# Nanobody edits at the surface of a NIPSNAP domain

The target was a bacterial NIPSNAP domain-containing protein, possibly a single domain of it. Its binding site combined helices bearing aromatic, aliphatic and charged side chains with neighbouring strands and loops. All structures and changes in binding were computed from modelled interfaces rather than measured.

Target sequence: MPTVQLRRYEIEDGQMDVFLPYWKKLIEQREKFGFRVVFAYVDETNNDIVWAVEHDGDFAAAEAEYFHSSERAAALIGAPLVMKGIKVGMASRVV

Starting nanobody (VHH, 118 residues): ELQLVESGGGLVQAGGSLTVSCAASGFIFSSYIMHWSRQAPGKERELVATIIISGDAFYADTVKGRFTISRDNAKNTLYLQMNSLKPEDTAMYYCARANPYNDFLGYWGQGTQVTVSG

Predicted structure:
Amino acid sequence: MPTVQLRRYEIEDGQMDVFLPYWKKLIEQREKFGFRVVFAYVDETNNDIVWAVEHDGDFAAAEAEYFHSSERAAALIGAPLVMKGIKVGMASRVV
Amino acid sequence: ELQLVESGGGLVQAGGSLTVSCAASGFIFSSYIMHWSRQAPGKERELVATIIISGDAFYADTVKGRFTISRDNAKNTLYLQMNSLKPEDTAMYYCARANPYNDFLGYWGQGTQVTVSG
């Protein structure tokens, strides 16, 4: 069974539209390291983005490789720093 | 205790040069990706330069060719050499340590002001 990680990003008021293009760029790079997006939604009530990624192999090793990668560093460049907070957790499918 | 202390900001004429520095303590400096970010008046903070553990550097298009990020791991110091400065480069400049869990958050210093008069 793939390992799944749930992520929630709190975004500064009015800044979701400038944030999302950079988030999408980072997702494209994360996918090169064997990650797949399970879902991604903007929670319009709370101004959050809620999303999940999965990986078939060693999730922690792949995540470390991604976090230290040139691909991630290049994709972050120019990003508006508009995130107020993050919650990250490991998840189990129930349906 | 983790600390990032920026210095070297000031007033400079357009077309001039300036180097800002960041003294780091409280963590293993050589083990982290480091950034420079900036916040211009009325704007959100943006990431302008990154140096990864290998020493490779990445720059926002607005500063590419003019700015150089570097690090001295023996001195726990991060640098940003800024050449051909423009009034649009006027901002508070922040040193940041990358956060491995959060692509867009890091630990920041207090900032150093760079003001470019044209």

Residues are numbered sequentially along each chain, not by an antibody scheme.

Initially, the binder's CDR3 loop set Phe104 among hydrophobic target residues and paired Asp103 with target Arg30 and Arg72. In CDR2, Phe58 rested against a target helix, while framework residues Arg45 and Leu47 hydrogen-bonded to the target backbone. Each candidate was made from and compared with the reference, the best design at that point. Edits were carried forward only when predicted binding improved.

## Asn99→Gln

Asn99→Gln amounted to a neutral edit for predicted binding. In CDR3, Asn99 only grazed target Arg72, and the longer glutamine found no lasting partner, suggesting that neither amide contributed much.

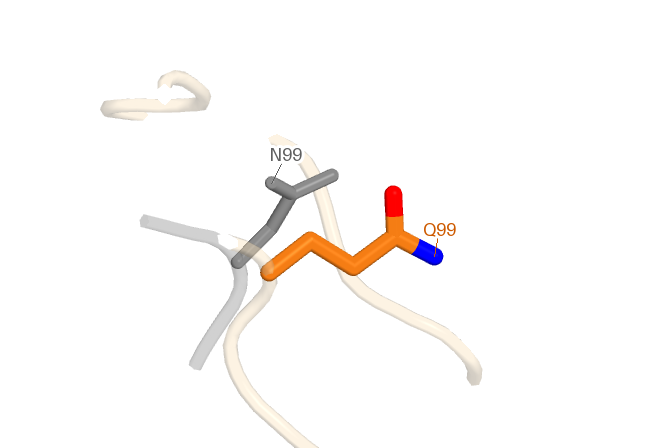
Asn99→Gln, with the old side chain gray and the new one orange; target residues, blue in close-ups, are too distant to appear here. Each close-up shows one of several predicted models, with close polar atoms joined by dashes; the text follows the consensus of the predictions, so the two can differ.

## Ala57→Thr

Swapped into the reference, Ala57→Thr boosted predicted binding and was kept. Neither residue at this CDR2 position touched the target consistently, and binder Asp103 lost its packing against target Leu26. The contacts did not explain the gain.

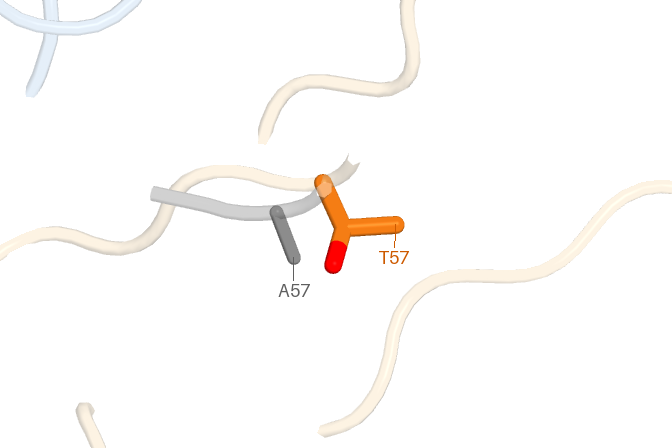
Ala57→Thr, with no target residue near enough to draw.

## Asp103→Ile

Asp103→Ile registered a drop in predicted affinity. This CDR3 position traded a salt bridge to target Arg72 for packing against target Leu76. The hydrophobic contact apparently could not replace the charge pair.

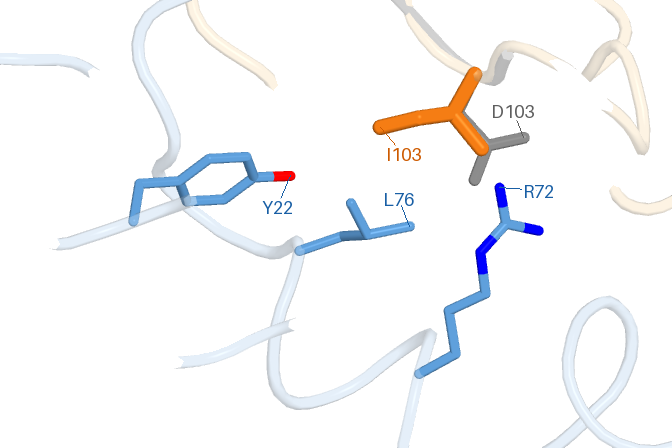
Asp103→Ile beside target Tyr22, Arg72 and Leu76.

## Tyr101→Gly

With Tyr101→Gly introduced, modelled affinity held steady. This CDR3 residue hydrogen-bonded to target Arg7 through its backbone, and glycine did the same, which probably made the ring dispensable. The reference retained tyrosine.

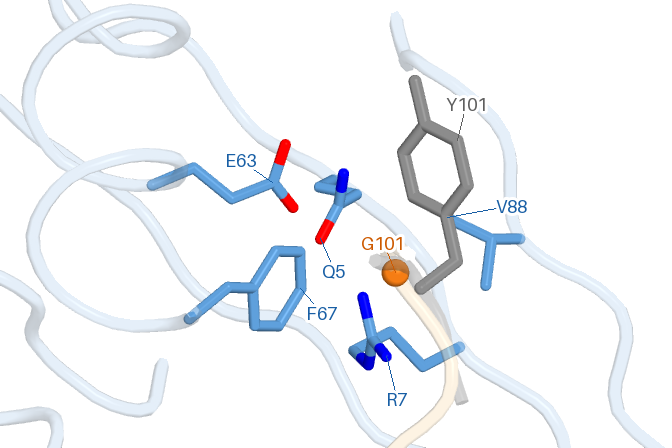
Tyr101→Gly near target Arg7, Glu63 and Phe67.

## Phe58→Asn

Computed against the reference, Phe58→Asn was negative for binding. The CDR2 ring had lain across target Ser70, Ala73 and Ala74, a surface of small side chains that a short polar amide would probably cover less well. The candidate could not be placed reliably, so its contacts were unknown.

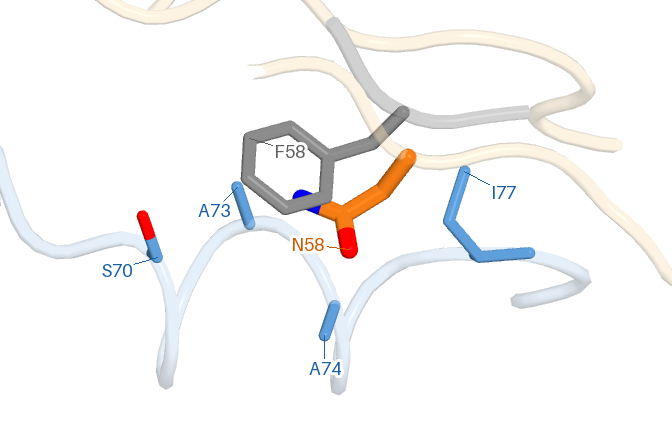
Phe58→Asn with target Ser70, Ala73, Ala74 and Ile77.

## Phe104→His

The Phe104→His candidate was predicted to be a worse binder than the reference. In CDR3, histidine still reached target Leu81 and Met83 but lost target Phe19, Tyr22, Leu26 and Leu76. A smaller, more polar ring seemed a poor match for this hydrophobic pocket.

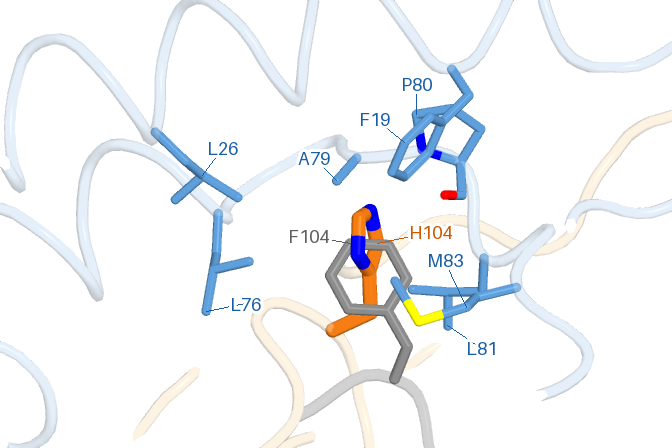
Phe104→His among target Phe19, Leu26, Leu76, Leu81 and Met83.

## Phe104→Asp

Phe104→Asp represented a large downgrade to predicted binding. No dependable binding geometry emerged. Removing the ring from the target's hydrophobic pocket, and offering a charge that is costly to bury, was the likely cause.

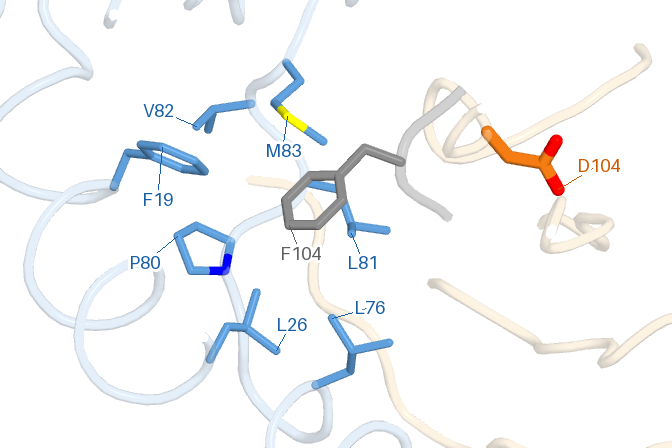
Phe104→Asp with target Phe19, Leu26, Leu76 and Met83.

## Asp103→Glu

Placed in the reference, Asp103→Glu left expected binding about the same. Glutamate preserved the salt bridge to target Arg72. Taken with the isoleucine result, this suggested that charge mattered more here than side-chain length.

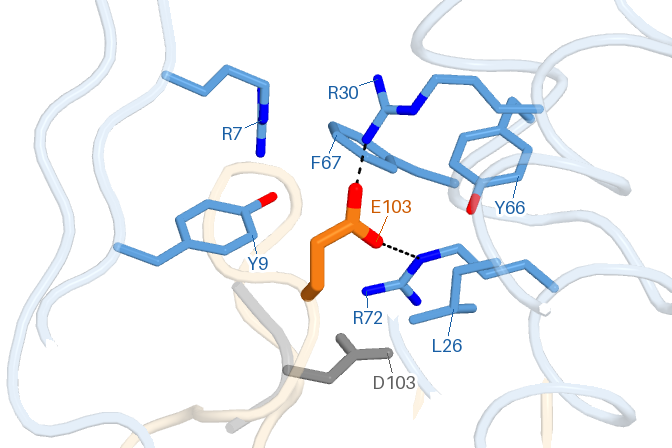
Asp103→Glu near target Arg30, Tyr66 and Arg72, with the old binder overlaid on the new pose.

## Ile52→Leu

Ile52→Leu registered a rise in predicted affinity and joined the reference. Both CDR2 side chains only brushed target His68, Ser70 and Ala73, with leucine also skimming target Ser69. Its different branching may have suited the surface, but such faint contacts explained little.

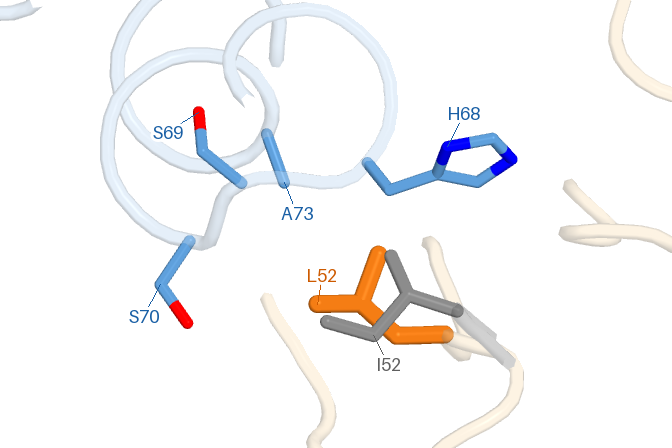
Ile52→Leu beside target His68, Ser69, Ser70 and Ala73.

## Asn102→Leu and Leu105→Arg

With Asn102→Leu and Leu105→Arg introduced into CDR3, computed affinity fell sharply. Asn102 had rested against target Met83 and Ile86, whereas Leu102 held no stable contact. Position 105 exchanged packing against target Met83 for a hydrogen bond to the backbone of target Lys84. The lost packing probably outweighed that bond, although neither edit was tested alone.

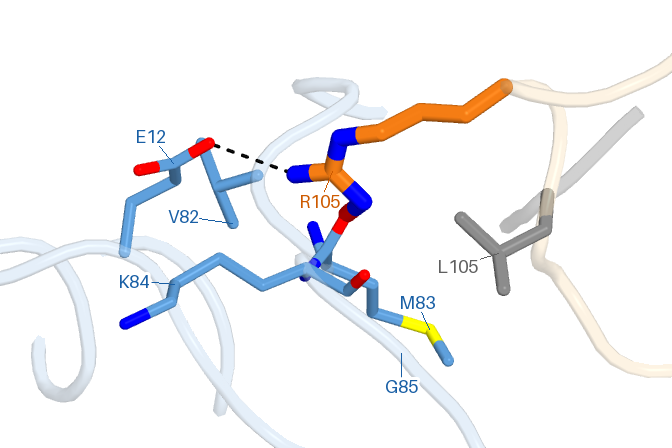
Leu105→Arg near target Met83, Lys84 and Gly85, with the old binder overlaid on the new pose.

## Asn99→Gly and Asp103→Pro

The computed outcome of Asn99→Gly with Asp103→Pro was strongly negative for binding. Previously unengaged, binder position 99 gained a backbone hydrogen bond to target Arg72. Position 103 stayed against target Leu76 but lost its salt bridge to that arginine. The missing charge may have been responsible, though glycine and proline could also have changed CDR3's flexibility and shape.

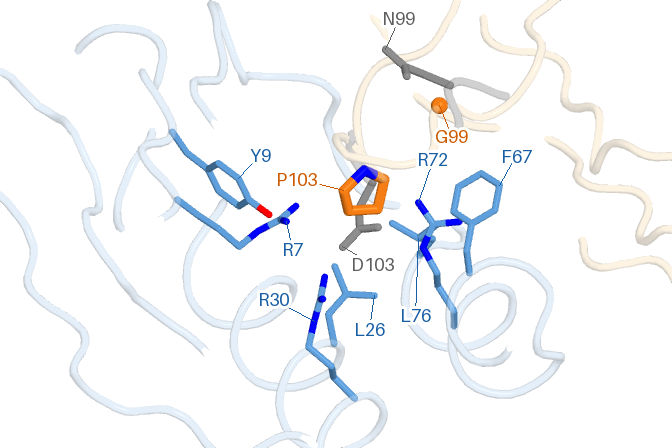
Asp103→Pro and Asn99→Gly with target Arg30, Phe67, Arg72 and Leu76.

## Ile33→Pro and Leu105→Met

The candidate carrying Ile33→Pro and Leu105→Met was a better predicted binder and became the reference. In CDR1, Pro33 kept contact with target His68 and added target Phe67. Met105, like leucine, lay against target Met83. Elsewhere, binder Leu52, Ile53 and Ala98 gained packing against target Ala73, His68 and Phe67, respectively. This suggested a closer fit along the helix, which could not be credited to either edit alone.

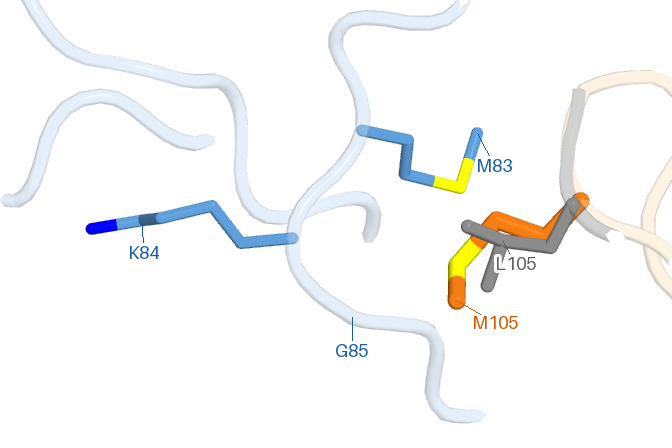
Leu105→Met beside target Met83, Lys84 and Gly85.

## Leu52→Ile and Met105→Gln

Leu52→Ile and Met105→Gln together amounted to a neutral change in modelled binding. Binder position 52 shifted from target Ala73 to Ser70, and position 105 replaced packing against target Met83 with a hydrogen bond to its backbone. Binder Asp103 gained contact with target Tyr66, while Phe104 lost target Ala79. Gains and losses may have cancelled.

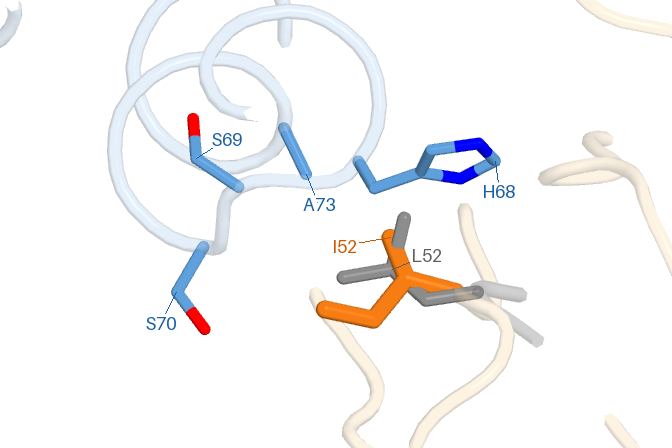
Leu52→Ile with target His68, Ser69, Ser70 and Ala73.

## Phe58→Gly

Swapped into the reference, Phe58→Gly severely impaired predicted binding. Packing across target Ser70, Ala73 and Ala74 gave way to a glancing contact with target Ile77, and binder Leu47 lost its backbone hydrogen bond to target Ala79. New contacts from binder Asn99 to target Arg72 and from Asp103 to target Tyr66 apparently could not offset the missing ring.

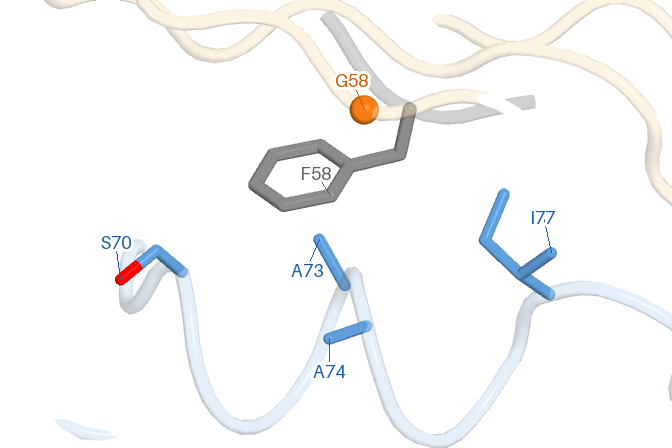
Phe58→Gly with target Ser70, Ala73, Ala74 and Ile77.

## Ile53→Arg and Tyr101→Gly

Ile53→Arg with Tyr101→Gly registered higher predicted affinity, and both were kept. In CDR2, Arg53 maintained packing against target His68 and added a hydrogen bond to it, while Gly101 preserved the backbone bond to target Arg7. Binder Asp103 and Met105 picked up target Tyr66 and Gly85, respectively, as Asn102 and Phe104 released target Met83 and Ala79. Tyr101→Gly alone had been neutral, pointing to arginine as the likelier contributor, although that comparison used an earlier reference.

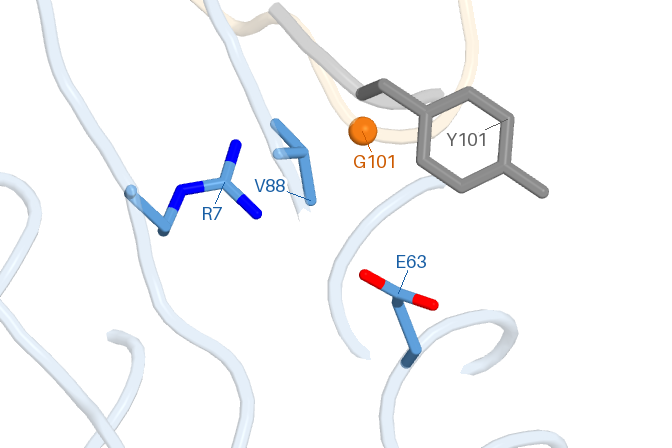
Tyr101→Gly near target Arg7, Glu63 and Val88.

## Leu52→Lys and Phe104→Leu

With Leu52→Lys and Phe104→Leu introduced, expected affinity fell steeply. Binder Leu52 had rested on target Ala73, and Phe104 had occupied the target pocket, by now also reaching its Tyr9 and Trp23. The candidate's placement was too uncertain to assign contacts. The added charge, the smaller pocket residue or both could have caused the loss.

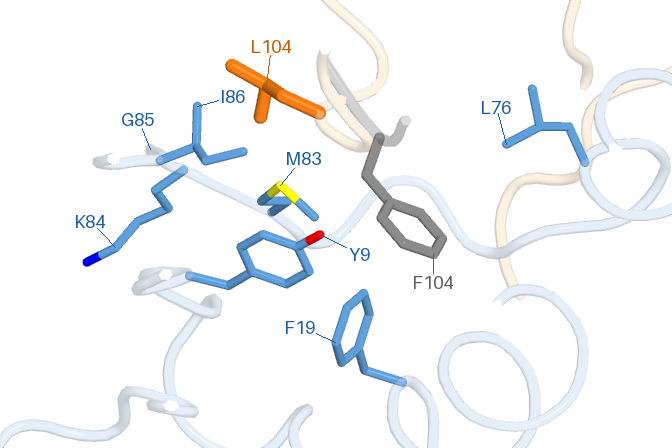
Phe104→Leu among target Tyr9, Phe19, Leu76 and Met83.

## Ser31→Thr

Computed against the reference, Ser31→Thr was flat for binding. Both CDR1 residues only skirted target His68, so the extra methyl group seemed to add little. Binder Arg53 lost its hydrogen bond to that histidine, suggesting that this bond was not decisive by itself.

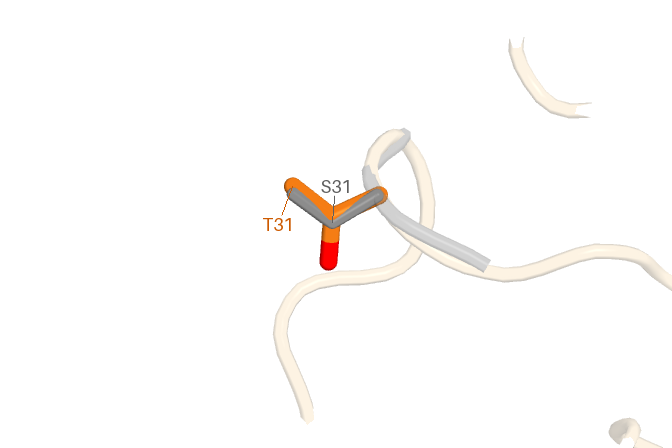
Ser31→Thr, with no target residue close enough to show.

## The final design

The best design carried Ile33→Pro, Ile52→Leu, Ile53→Arg, Ala57→Thr, Tyr101→Gly and Leu105→Met. It was predicted to bind far better than the starting nanobody, and its interface was modelled with confidence.

Final sequence: ELQLVESGGGLVQAGGSLTVSCAASGFIFSSYPMHWSRQAPGKERELVATILRSGDTFYADTVKGRFTISRDNAKNTLYLQMNSLKPEDTAMYYCARANPGNDFMGYWGQGTQVTVSG

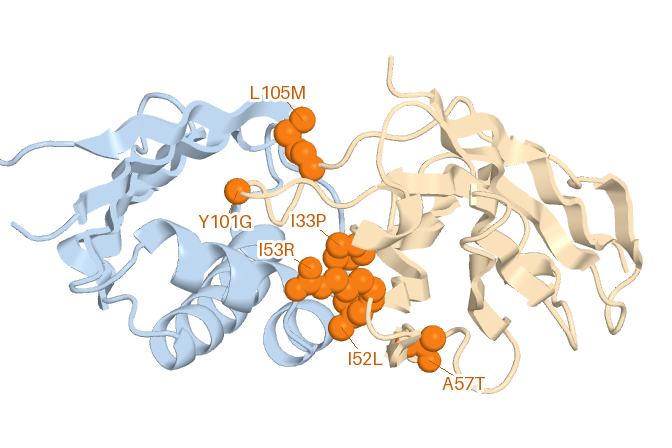
The final complex, with the target pale blue, the binder pale orange and side chains that differ from the start as orange spheres.

## What the target wanted from a binder

The predictions favored three binder anchors: phenylalanine at 104 to fill the hydrophobic pocket, phenylalanine at 58 to cover the helix around target Ala73, and aspartate or glutamate at 103 to pair with target Arg72. Framework Arg45 and Leu47 supplied backbone hydrogen bonds but were never edited.

Around these anchors, the predictions favored leucine at 52, threonine at 57 for unexplained reasons, and two pairs of edits. Pro33 with Met105 offered nonpolar packing against target Phe67 and Met83. Arg53 with Gly101 engaged target His68 and Arg7, the latter through the binder's backbone alone.

They disfavored small or polar replacements for either phenylalanine and nonpolar replacements for the acid at 103. Leu102 with Arg105, and Lys52 with Leu104, were also combinations to avoid. Every predicted gain left the three anchors intact and adjusted the residues around them.